The target is acylphosphatase, from Hyphomicrobiales.

Target sequence: MTQNGNKQTELFRFSGDVNKPDFLHWICHRANRLGLNGWVREDVSAKSIEVLASGPEELLDAMELGCSLGPITVWVEDVERYPHKSDSPVPNGFNILNPVD

Starting binder: NKRIEKYIKANKKFFSLEEKFYDFLEEIRKNEGSKKDEEQFLQKIDSFLEEMEKILPEYKSAFLEEDEEFDEEEILKFKKKQ

Predicted starting complex, target first:
């Protein structure tokens, strides 16, 4: 953060038995503790959870690792992580968005 | 039943370690401004991430190898009884 000054924005997709309201709130809580900006939402047709997160790379790595295991109520089978090309501004704060199909 | 208990134990171990990571992160943010603190911050984060990365793949791989016929219903029943 203060040490590196640069932020990166990345898109994550977590697949498996993951489409649970508890997981969305769990992710949001962790992102706020890490100080990341972005959002999380359910992708119903893809049976996955999508996260856009912006912040220092080390904290994005921590986000990925925690979400890869998840709370005991979910089972994460696969994780995809991509650099995000900036077509839209990243919101301040971290929020839960409405699901997509 | 022993596989489910191993899963729950490893899950708790991982997140116990992660909570220490959050505690450390909060402490570093309170002490910002020191060059030594910045170097310790970077070194500690790298070390901590390394420890978490070692736990996650071994945990999932060992669990799946032990259960070729994965019983999602049994795990779900155990999780719901909590």
């Amino acid at each position: 953060m203060t040490q590196n000054g640069n932020k990166q924005t990345e898109l994550f997709r977590f697949s498996g038995d993951v489409n649970k309201p508890d997981f969305l709130h769990w992710i949001c809580h962790r992102a706020n503790r890490l100080g990341l900006n972005g959002w999380v939402r359910e992708d119903v047709s893809a049976k996955s959870i999508e996260v856009l997160a912006s912040g220092p790379e080390e904290l994005l790595d921590a986000m990925e690792l925690g979400c890869s295991l998840g709370p005991i109520t979910v089972w994460v089978e696969d994780v995809e992580r991509y650099p995000h090309k900036s077509d839209s501004p990243v919101p301040n704060g971290f929020n839960i968005l409405n699901p997509v199909d | 039943n022993k596989r489910i208990e191993k899963y729950i134990k490893a899950n708790k171990k991982f997140f116990s370690l992660e909570e220490k990571f959050y505690d450390f992160l909060e402490e570093i943010r309170k002490n910002e401004g020191s060059k030594k603190d910045e170097e310790q911050f970077l070194q500690k984060i790298d070390s901590f991430l390394e420890e978490m990365e070692k736990i996650l793949p071994e945990y999932k791989s060992a669990f799946l190898e032990e259960d070729e016929e994965f019983d999602e219903e049994e795990i779900l029943k155990f999780k719901k009884k909590q």

Everything below, structures and outcomes alike, is computed: a model's confidence in the interface stands in for binding, and nothing here has been measured.

## Round 1: Y22->S / F41->Y

Q: Would you expect Y22->S / F41->Y to help this binder engage the target?

A: No, the pair is predicted to hinder engagement, so the starting design stays the incumbent. Binder Y22 sits on helix 1, where its ring packs on target R33 and L34 and it hydrogen-bonds to target R30. F41, on helix 2, has no steady target contact. With both substitutions the model no longer settles on a trustworthy pose, so any new contacts can't be read. A likely reason is that serine is too small to replace the tyrosine ring.

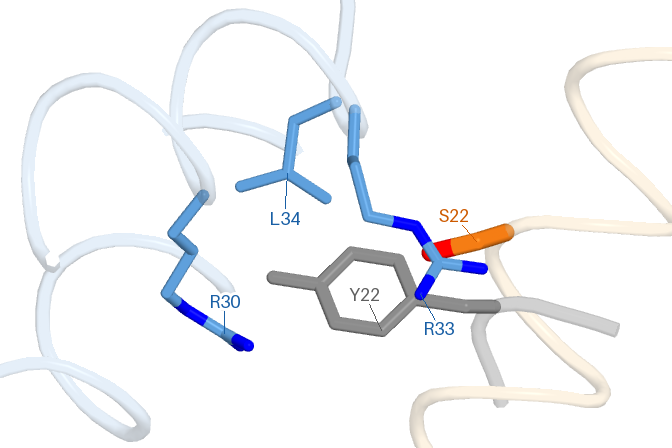
Close-up of Y22->S, with the old side chain in gray, the new one in orange and target residues R30, R33 and L34 in blue. In every panel, a dashed line is a polar contact in that particular model; the text follows the consensus of the predictions, so the two can differ.

## Round 2: I8->L / Y22->E

Q: Is the I8->L / Y22->E variant a stronger binder than the incumbent, the starting design?

A: No, it is predicted to be weaker, and the incumbent stays. I8, on helix 1, only grazes target I72, and leucine is a similar greasy side chain. Y22 has more to lose: its packing on R33 and L34 and its hydrogen bond to R30. Glutamate could in principle attract those arginines, but it has no ring to cover L34, which may be why the modelled interface loses its definition.

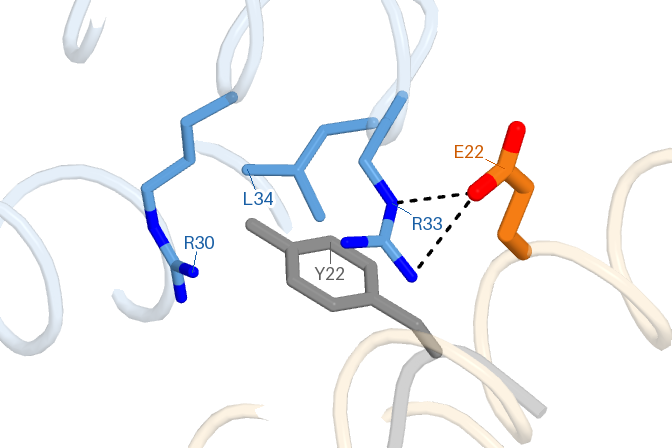
Close-up of Y22->E, with target residues R30, R33 and L34.

## Round 3: E38->K / F63->Y

Q: Is E38->K / F63->Y likely to make the binder stickier toward the target?

A: No, it is likely less sticky by the model's reckoning, and the starting design remains the incumbent. E38, on helix 2, lightly touches target T2. F63, in the loop after helix 2, packs on target W75. Tyrosine keeps an aromatic ring and lysine reverses a charge at the edge of the interface, yet the prediction becomes unsure of how the two proteins dock. The old contacts don't explain why, and the two substitutions can't be separated.

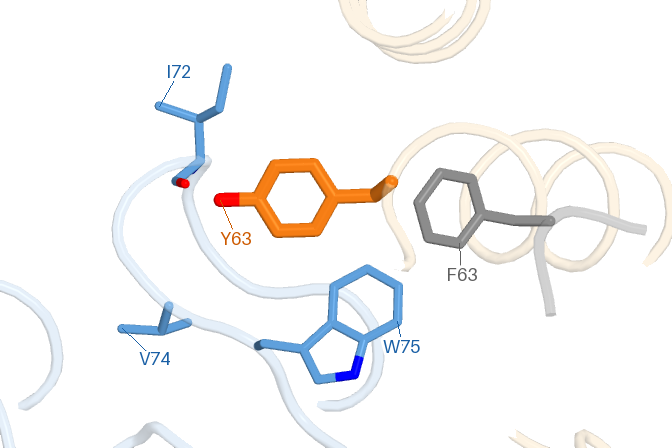
Close-up of F63->Y, laid onto the earlier design's pose, with target residues I72, V74 and W75.

## Round 4: E18->F / M52->N / E53->M / L76->V

Q: Does E18->F / M52->N / E53->M / L76->V make the binder–target association less stable?

A: Yes, the association is predicted to become less stable, and the incumbent is unchanged. On helix 1, E18 forms a salt bridge with target R30, which phenylalanine cannot do. On helix 2, M52 and E53 both pack on target L65; asparagine is a more polar neighbor for that leucine, while methionine is a greasier one. L76, on helix 3, has no steady contact. The lost salt bridge is a plausible contributor, but four changes at once leave the blame shared.

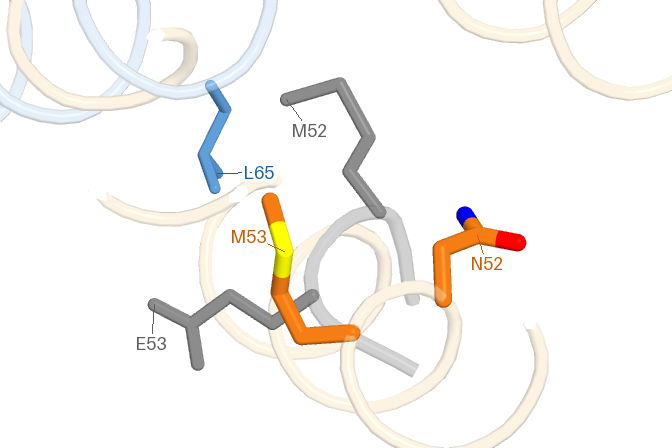
Close-up of M52->N and E53->M, laid onto the earlier design's pose, with target residue L65.

## Round 5: Y22->E / L56->F

Q: Would you expect Y22->E / L56->F to help this binder engage the target?

A: No, it is expected to hinder engagement, so the starting design is still the one to beat. Y22 gives up its ring against R33 and L34 and its hydrogen bond to R30. L56, on helix 2, packs on target L69, and phenylalanine would stay greasy there but bulkier. The model finds no reliable arrangement for the pair. Losing the aromatic side chain at 22 is one reasonable explanation; the effect of the larger residue at 56 remains unknown.

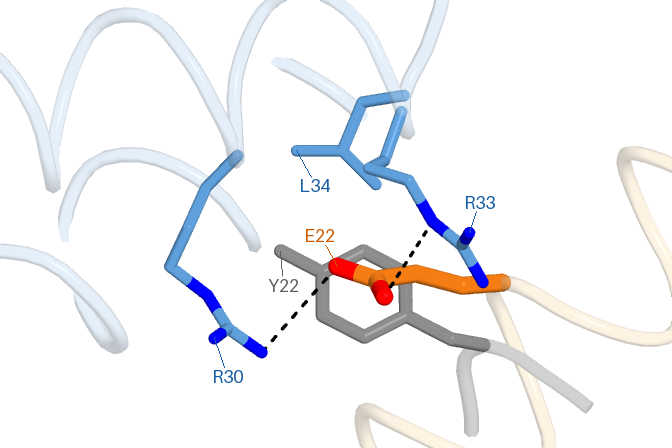
Close-up of Y22->E, with target residues R30, R33 and L34.

## Round 6: Y22->D / F63->V

Q: Is the Y22->D / F63->V variant a stronger binder than the incumbent?

A: No, the prediction is weaker, and the starting design is kept. Both positions lose an aromatic ring: Y22 from its place over R33 and L34, and F63 from its packing on W75. Aspartate carries a charge that could suit arginines, but it is short and polar, and valine offers W75 much less surface. Those losses probably matter together, though the computed pose is too uncertain to show how.

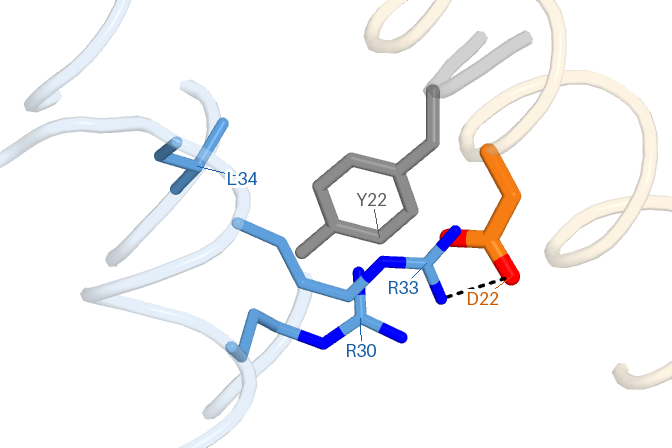
Close-up of Y22->D, with target residues R30, R33 and L34.

## Round 7: F14->K / E19->D

Q: Is F14->K / E19->D likely to make the binder stickier toward the target?

A: No, it is likely less sticky in the model's view, and the incumbent holds. F14, on helix 1, packs on target L65, G66 and L69, a greasy patch. Lysine puts a positive charge there, a poor match for leucines. E19, a turn further along, forms a salt bridge with target R33; aspartate keeps the negative charge on a shorter side chain. The charge at 14 looks the likelier problem, but this round doesn't isolate it.

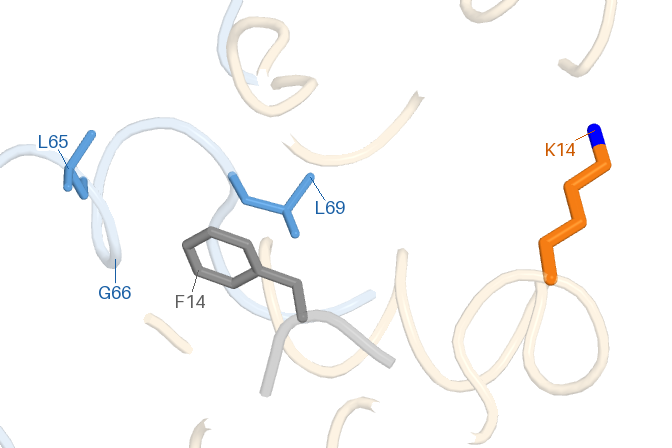
Close-up of F14->K, laid onto the earlier design's pose, with target residues L65, G66 and L69.

## Round 8: F14->L / E32->F / E38->P / Y59->H

Q: Does F14->L / E32->F / E38->P / Y59->H make the binder–target association less stable?

A: Yes, it is predicted to become less stable, so the starting design stays on as incumbent. F14 packs on L65, G66 and L69, and Y59, on helix 2, packs on L69. Leucine is smaller than phenylalanine, and histidine is more polar than tyrosine. E32 has no steady contact and E38 only brushes T2, but proline at 38 falls within a helix, which it tends to disrupt. That may be part of the trouble; the round can't say how much.

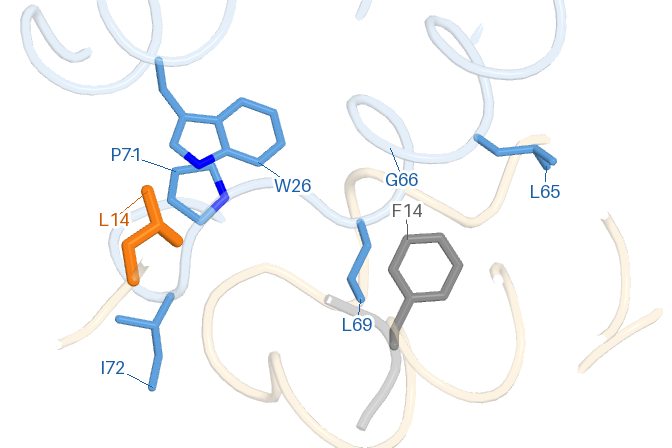
Close-up of F14->L, laid onto the earlier design's pose, with target residues W26, L65, G66, L69, P71 and I72.

## Round 9: N11->T / E18->K

Q: Would you expect N11->T / E18->K to help this binder engage the target?

A: No, it should hinder engagement, according to the prediction, and the incumbent is retained. N11, on helix 1, makes only slight contact with target L69 and G70. E18 is the firmer contact, salt-bridged to R30. Lysine would set a positive charge facing that arginine, turning attraction into repulsion. That is a sensible reading of the lost pose, although threonine at 11 changed at the same time.

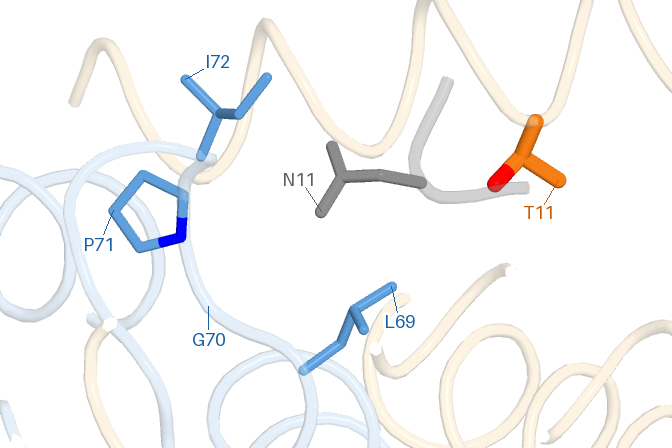
Close-up of N11->T, laid onto the earlier design's pose, with target residues L69, G70, P71 and I72.

## Round 10: I45->H / E72->N

Q: Is the I45->H / E72->N variant a stronger binder than the incumbent?

A: No, it is predicted to be weaker, and the starting design carries on. I45, on helix 2, packs on target E58, while E72, on helix 3, has no steady target contact. Histidine is more polar than isoleucine and gives up some greasy surface, which may loosen this part of helix 2. With no dependable pose to inspect, that stays a guess.

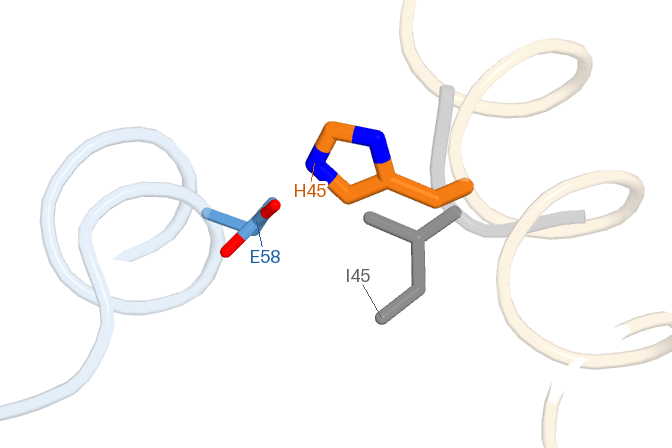
Close-up of I45->H, laid onto the earlier design's pose, with target residue E58.

## Round 11: I8->L / R29->M / L42->E / E53->G

Q: Is I8->L / R29->M / L42->E / E53->G likely to make the binder stickier toward the target?

A: No, it is likely less sticky by this prediction, and the incumbent is untouched. R29, near the end of helix 1, hydrogen-bonds to the backbone of target R33 and L34, which methionine's side chain can't replace. On helix 2, E53 packs on L65, and glycine has no side chain to do so. L42 grazes E58, where glutamate would bring like charges together; I8 grazes I72. Several plausible losses coincide, and none can be singled out.

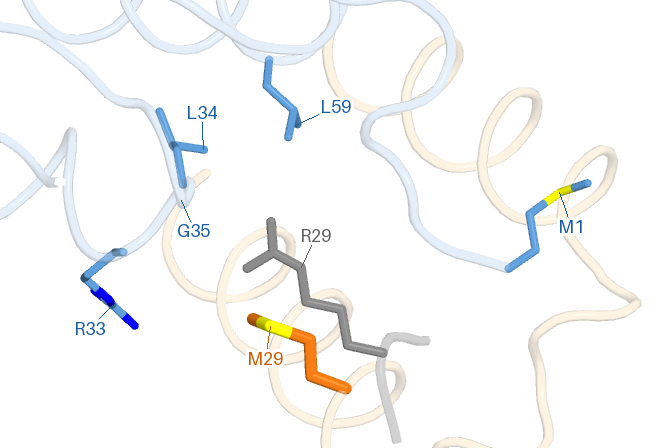
Close-up of R29->M, with target residues M1, R33, L34, G35 and L59.

## Round 12: I8->V / R29->W

Q: Does I8->V / R29->W make the binder–target association less stable?

A: No, predicted stability is about the same, and without a gain the starting design remains the incumbent. This time the pose is readable. V8 loses the light touch on I72, and W29 merely grazes R33 in place of R29's hydrogen bonds to the backbone of R33 and L34. Elsewhere, L25 stops packing on L34 and K60 drops its hydrogen bond to the backbone of V76. The contacts look poorer than the outcome, so they don't explain it.

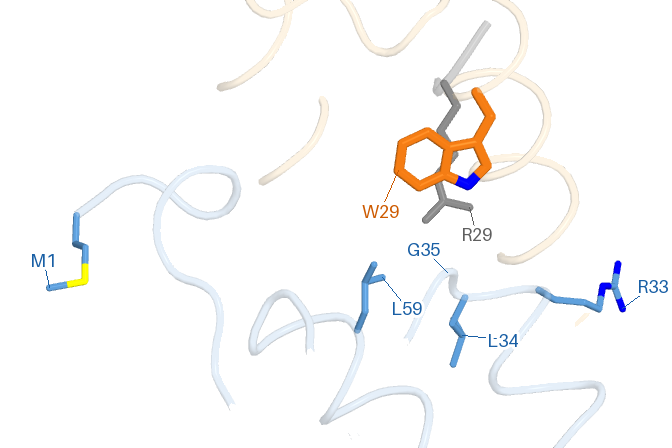
Close-up of R29->W, with target residues M1, R33, L34, G35 and L59.

## Round 13: D46->R / L64->M

Q: Would you expect D46->R / L64->M to help this binder engage the target?

A: Yes, it should help, and by a large predicted margin; this variant becomes the incumbent. D46, on helix 2, has no steady contact in the starting design. R46 forms a salt bridge with target E58, a natural match of opposite charges. L64, in the loop, gives up a slight touch on W75 as methionine, and K60 loses its hydrogen bond to the backbone of V76. The new salt bridge is the likeliest source of the gain, though the substitutions weren't tested apart.

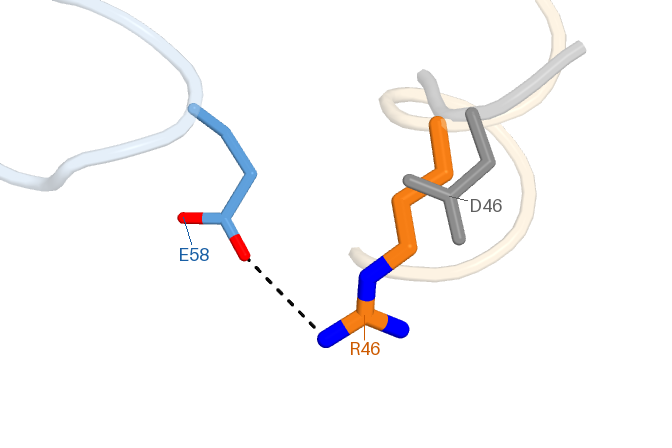
Close-up of D46->R, with target residue E58.

## Round 14: E38->D / K79->A

Q: Is the E38->D / K79->A variant a stronger binder than the new incumbent?

A: No, the two are predicted to be equivalent, so the round 13 design stays. In its pose E38 packs on and hydrogen-bonds to target Q3, and K79, on helix 3, packs on I72 and W75 and hydrogen-bonds to the backbone of V74. D38 has no steady contact, and A79 just grazes I72. Meanwhile Y7 packs on I72, F15 on R30 and Y59 on W75, which may offset the losses.

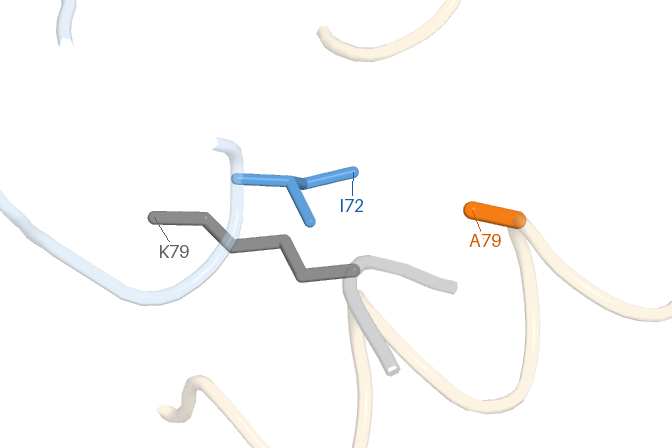
Close-up of K79->A, the old binder laid onto the new pose, with target residue I72.

## Round 15: E26->R / E53->L

Q: Is E26->R / E53->L likely to make the binder stickier toward the target?

A: No, it is likely much less sticky in the prediction, and the round 13 design is still the incumbent. E26, on helix 1, has no steady target contact, and E53 packs on L65. Leucine beside leucine sounds favorable, yet the confident pose disappears. The contacts don't account for such a large drop, and either substitution could be behind it.

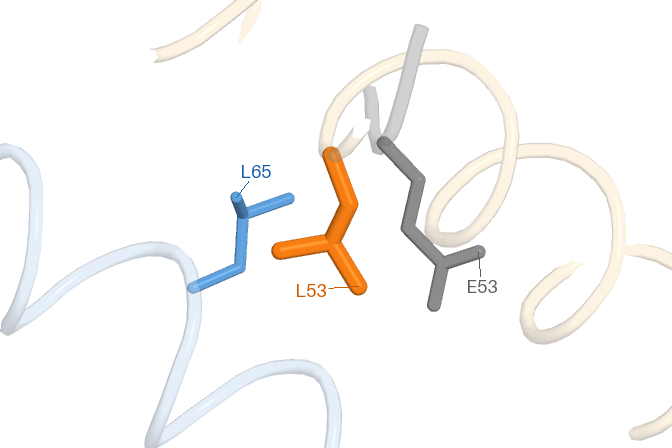
Close-up of E53->L, with target residue L65.

## Round 16: E18->L / L49->F

Q: Does E18->L / L49->F make the binder–target association less stable?

A: Yes, it is predicted to become far less stable, and the incumbent is kept. E18 holds its salt bridge with R30, and uncharged leucine cannot. L49, on helix 2, packs on target E58, D61 and A62; phenylalanine is also greasy but larger, and may not fit as well. The lost charge pairing is the plainer reason, with the share of each substitution unresolved.

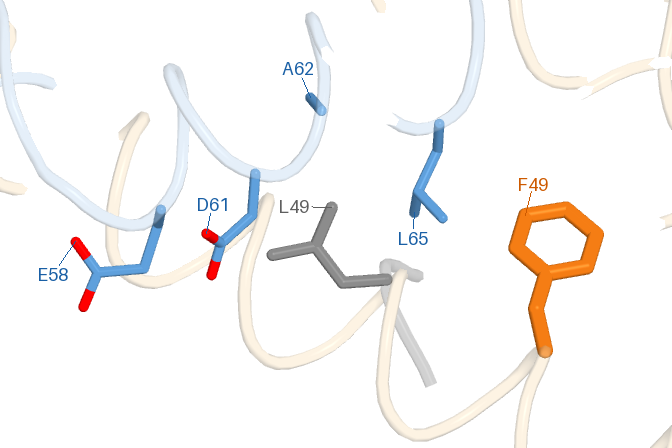
Close-up of L49->F, laid onto the earlier design's pose, with target residues E58, D61, A62 and L65.

## Round 17: F14->L / E18->Y / E38->H / K79->E

Q: Would you expect F14->L / E18->Y / E38->H / K79->E to help this binder engage the target?

A: No, it should strongly hinder engagement, the model suggests, leaving the round 13 design in place. F14 loses its ring against L65, G66 and L69, and E18 its salt bridge with R30. E38 gives up its contact with Q3, and K79 its packing on I72 and W75 and its hydrogen bond to the backbone of V74. Losing the negative charge at 18 probably contributes, but so may the other three.

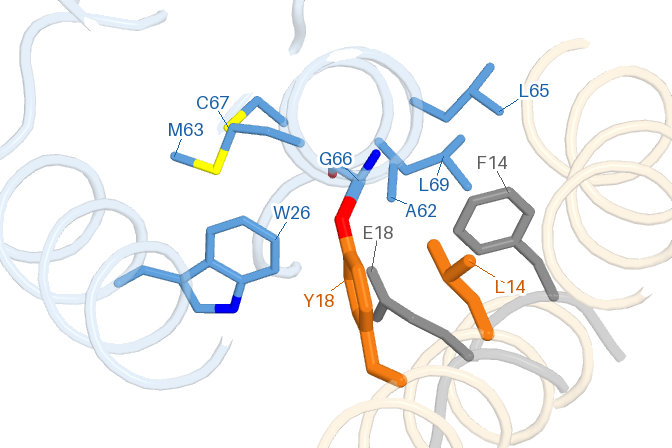
Close-up of F14->L and E18->Y, with target residues W26, A62, M63, L65, G66, C67 and L69.

## Round 18: N11->R / Y22->F / E69->R / F70->P

Q: Is the N11->R / Y22->F / E69->R / F70->P variant a stronger binder than the incumbent?

A: Yes, it is predicted to be stronger, and it takes over as incumbent. R11 hydrogen-bonds to the backbone of target G70 and packs on I72, where N11 only grazed L69. F22 keeps the ring, packing on R30, R33 and L34. In the loop before helix 3, E69 and F70 had no steady contacts; R69 now forms a salt bridge with target D17 and packs on W75, as does P70. K79 loses its backbone hydrogen bond. Opposite charges at R69 and D17 offer one likely reason, but the credit is shared.

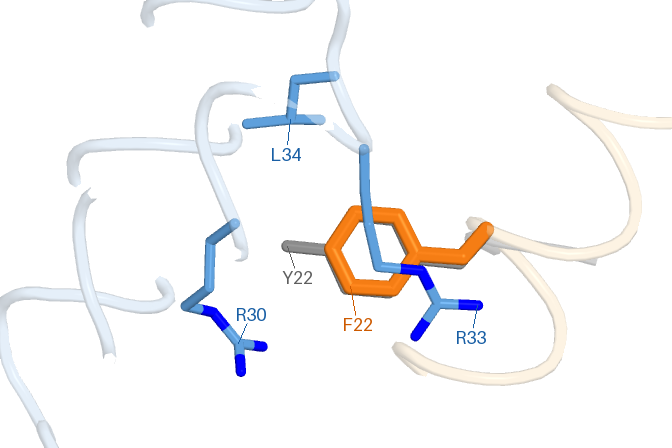
Close-up of Y22->F, with target residues R30, R33 and L34.

## Round 19: F63->K / E72->D

Q: Is F63->K / E72->D likely to make the binder stickier toward the target?

A: Yes, it is likely stickier by the model's estimate, and this variant replaces the round 18 design as incumbent. K63 still packs on W75, as F63 did, and adds a hydrogen bond to the backbone of V76. Position 72 has no steady contact before or after. E66 now packs on W75 but lies near target E77, a like charge, and L56 no longer packs on L69. The added hydrogen bond at 63 is the likeliest benefit.

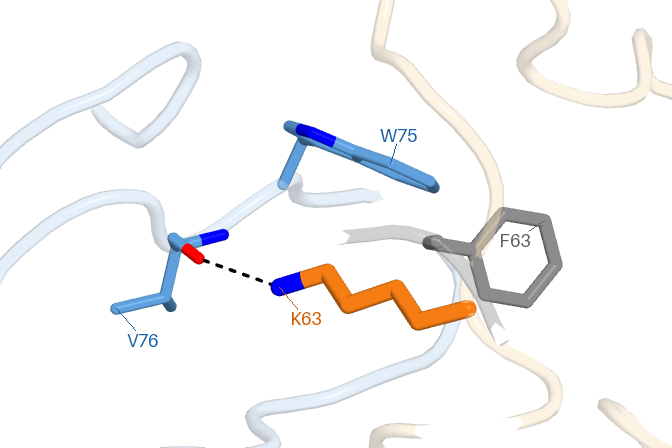
Close-up of F63->K, with target residues W75 and V76.

## The best design

The round 19 design is the overall best, predicted to be far better than the start.

Final binder: NKRIEKYIKARKKFFSLEEKFFDFLEEIRKNEGSKKDEEQFLQKIRSFLEEMEKILPEYKSAKMEEDERPDDEEILKFKKKQ

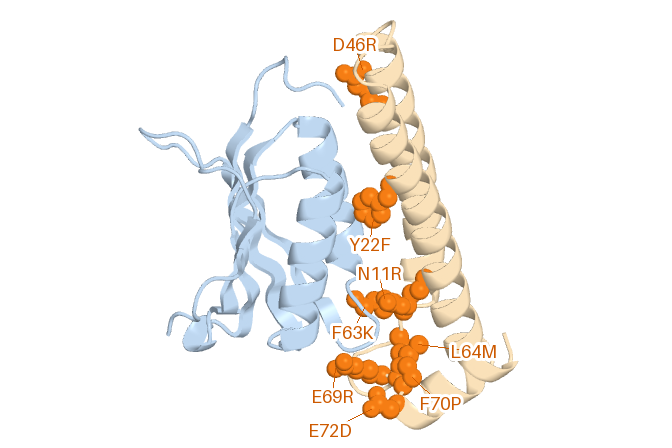
The whole final complex, with the target in pale blue, the binder in pale orange and the side chains that differ from the start as orange spheres.

## What this target wants from a binder

The predictions favor a greasy, partly aromatic face on helix 1, flanked by charges that match the target's. Position 22 wants a ring over R30, R33 and L34: phenylalanine sits in the best design, while serine, glutamate and aspartate all came in losing combinations. Position 14 seems to want phenylalanine against L65, G66 and L69, since lysine and leucine both fared worse in company. E18 is best left acidic for R30; phenylalanine, lysine, leucine and tyrosine all appeared in weaker variants.

On helix 2, an arginine at 46 suits E58, and L49 is worth keeping. E53 is best left alone too, even though its contact with L65 doesn't explain why methionine, glycine and leucine did poorly there. Around W75, the predictions favor a lysine at 63 that can also reach the backbone of V76, and an arginine at 69 to pair with D17. Arginine at 11 also looks useful.

Avoid putting like charges face to face, stripping rings from helix 1, or trading away the salt bridge at 18. Positions 38 and 79 tolerated aspartate and alanine together, so their contacts seem less essential. Most substitutions were tested in groups, so these are leanings rather than rules.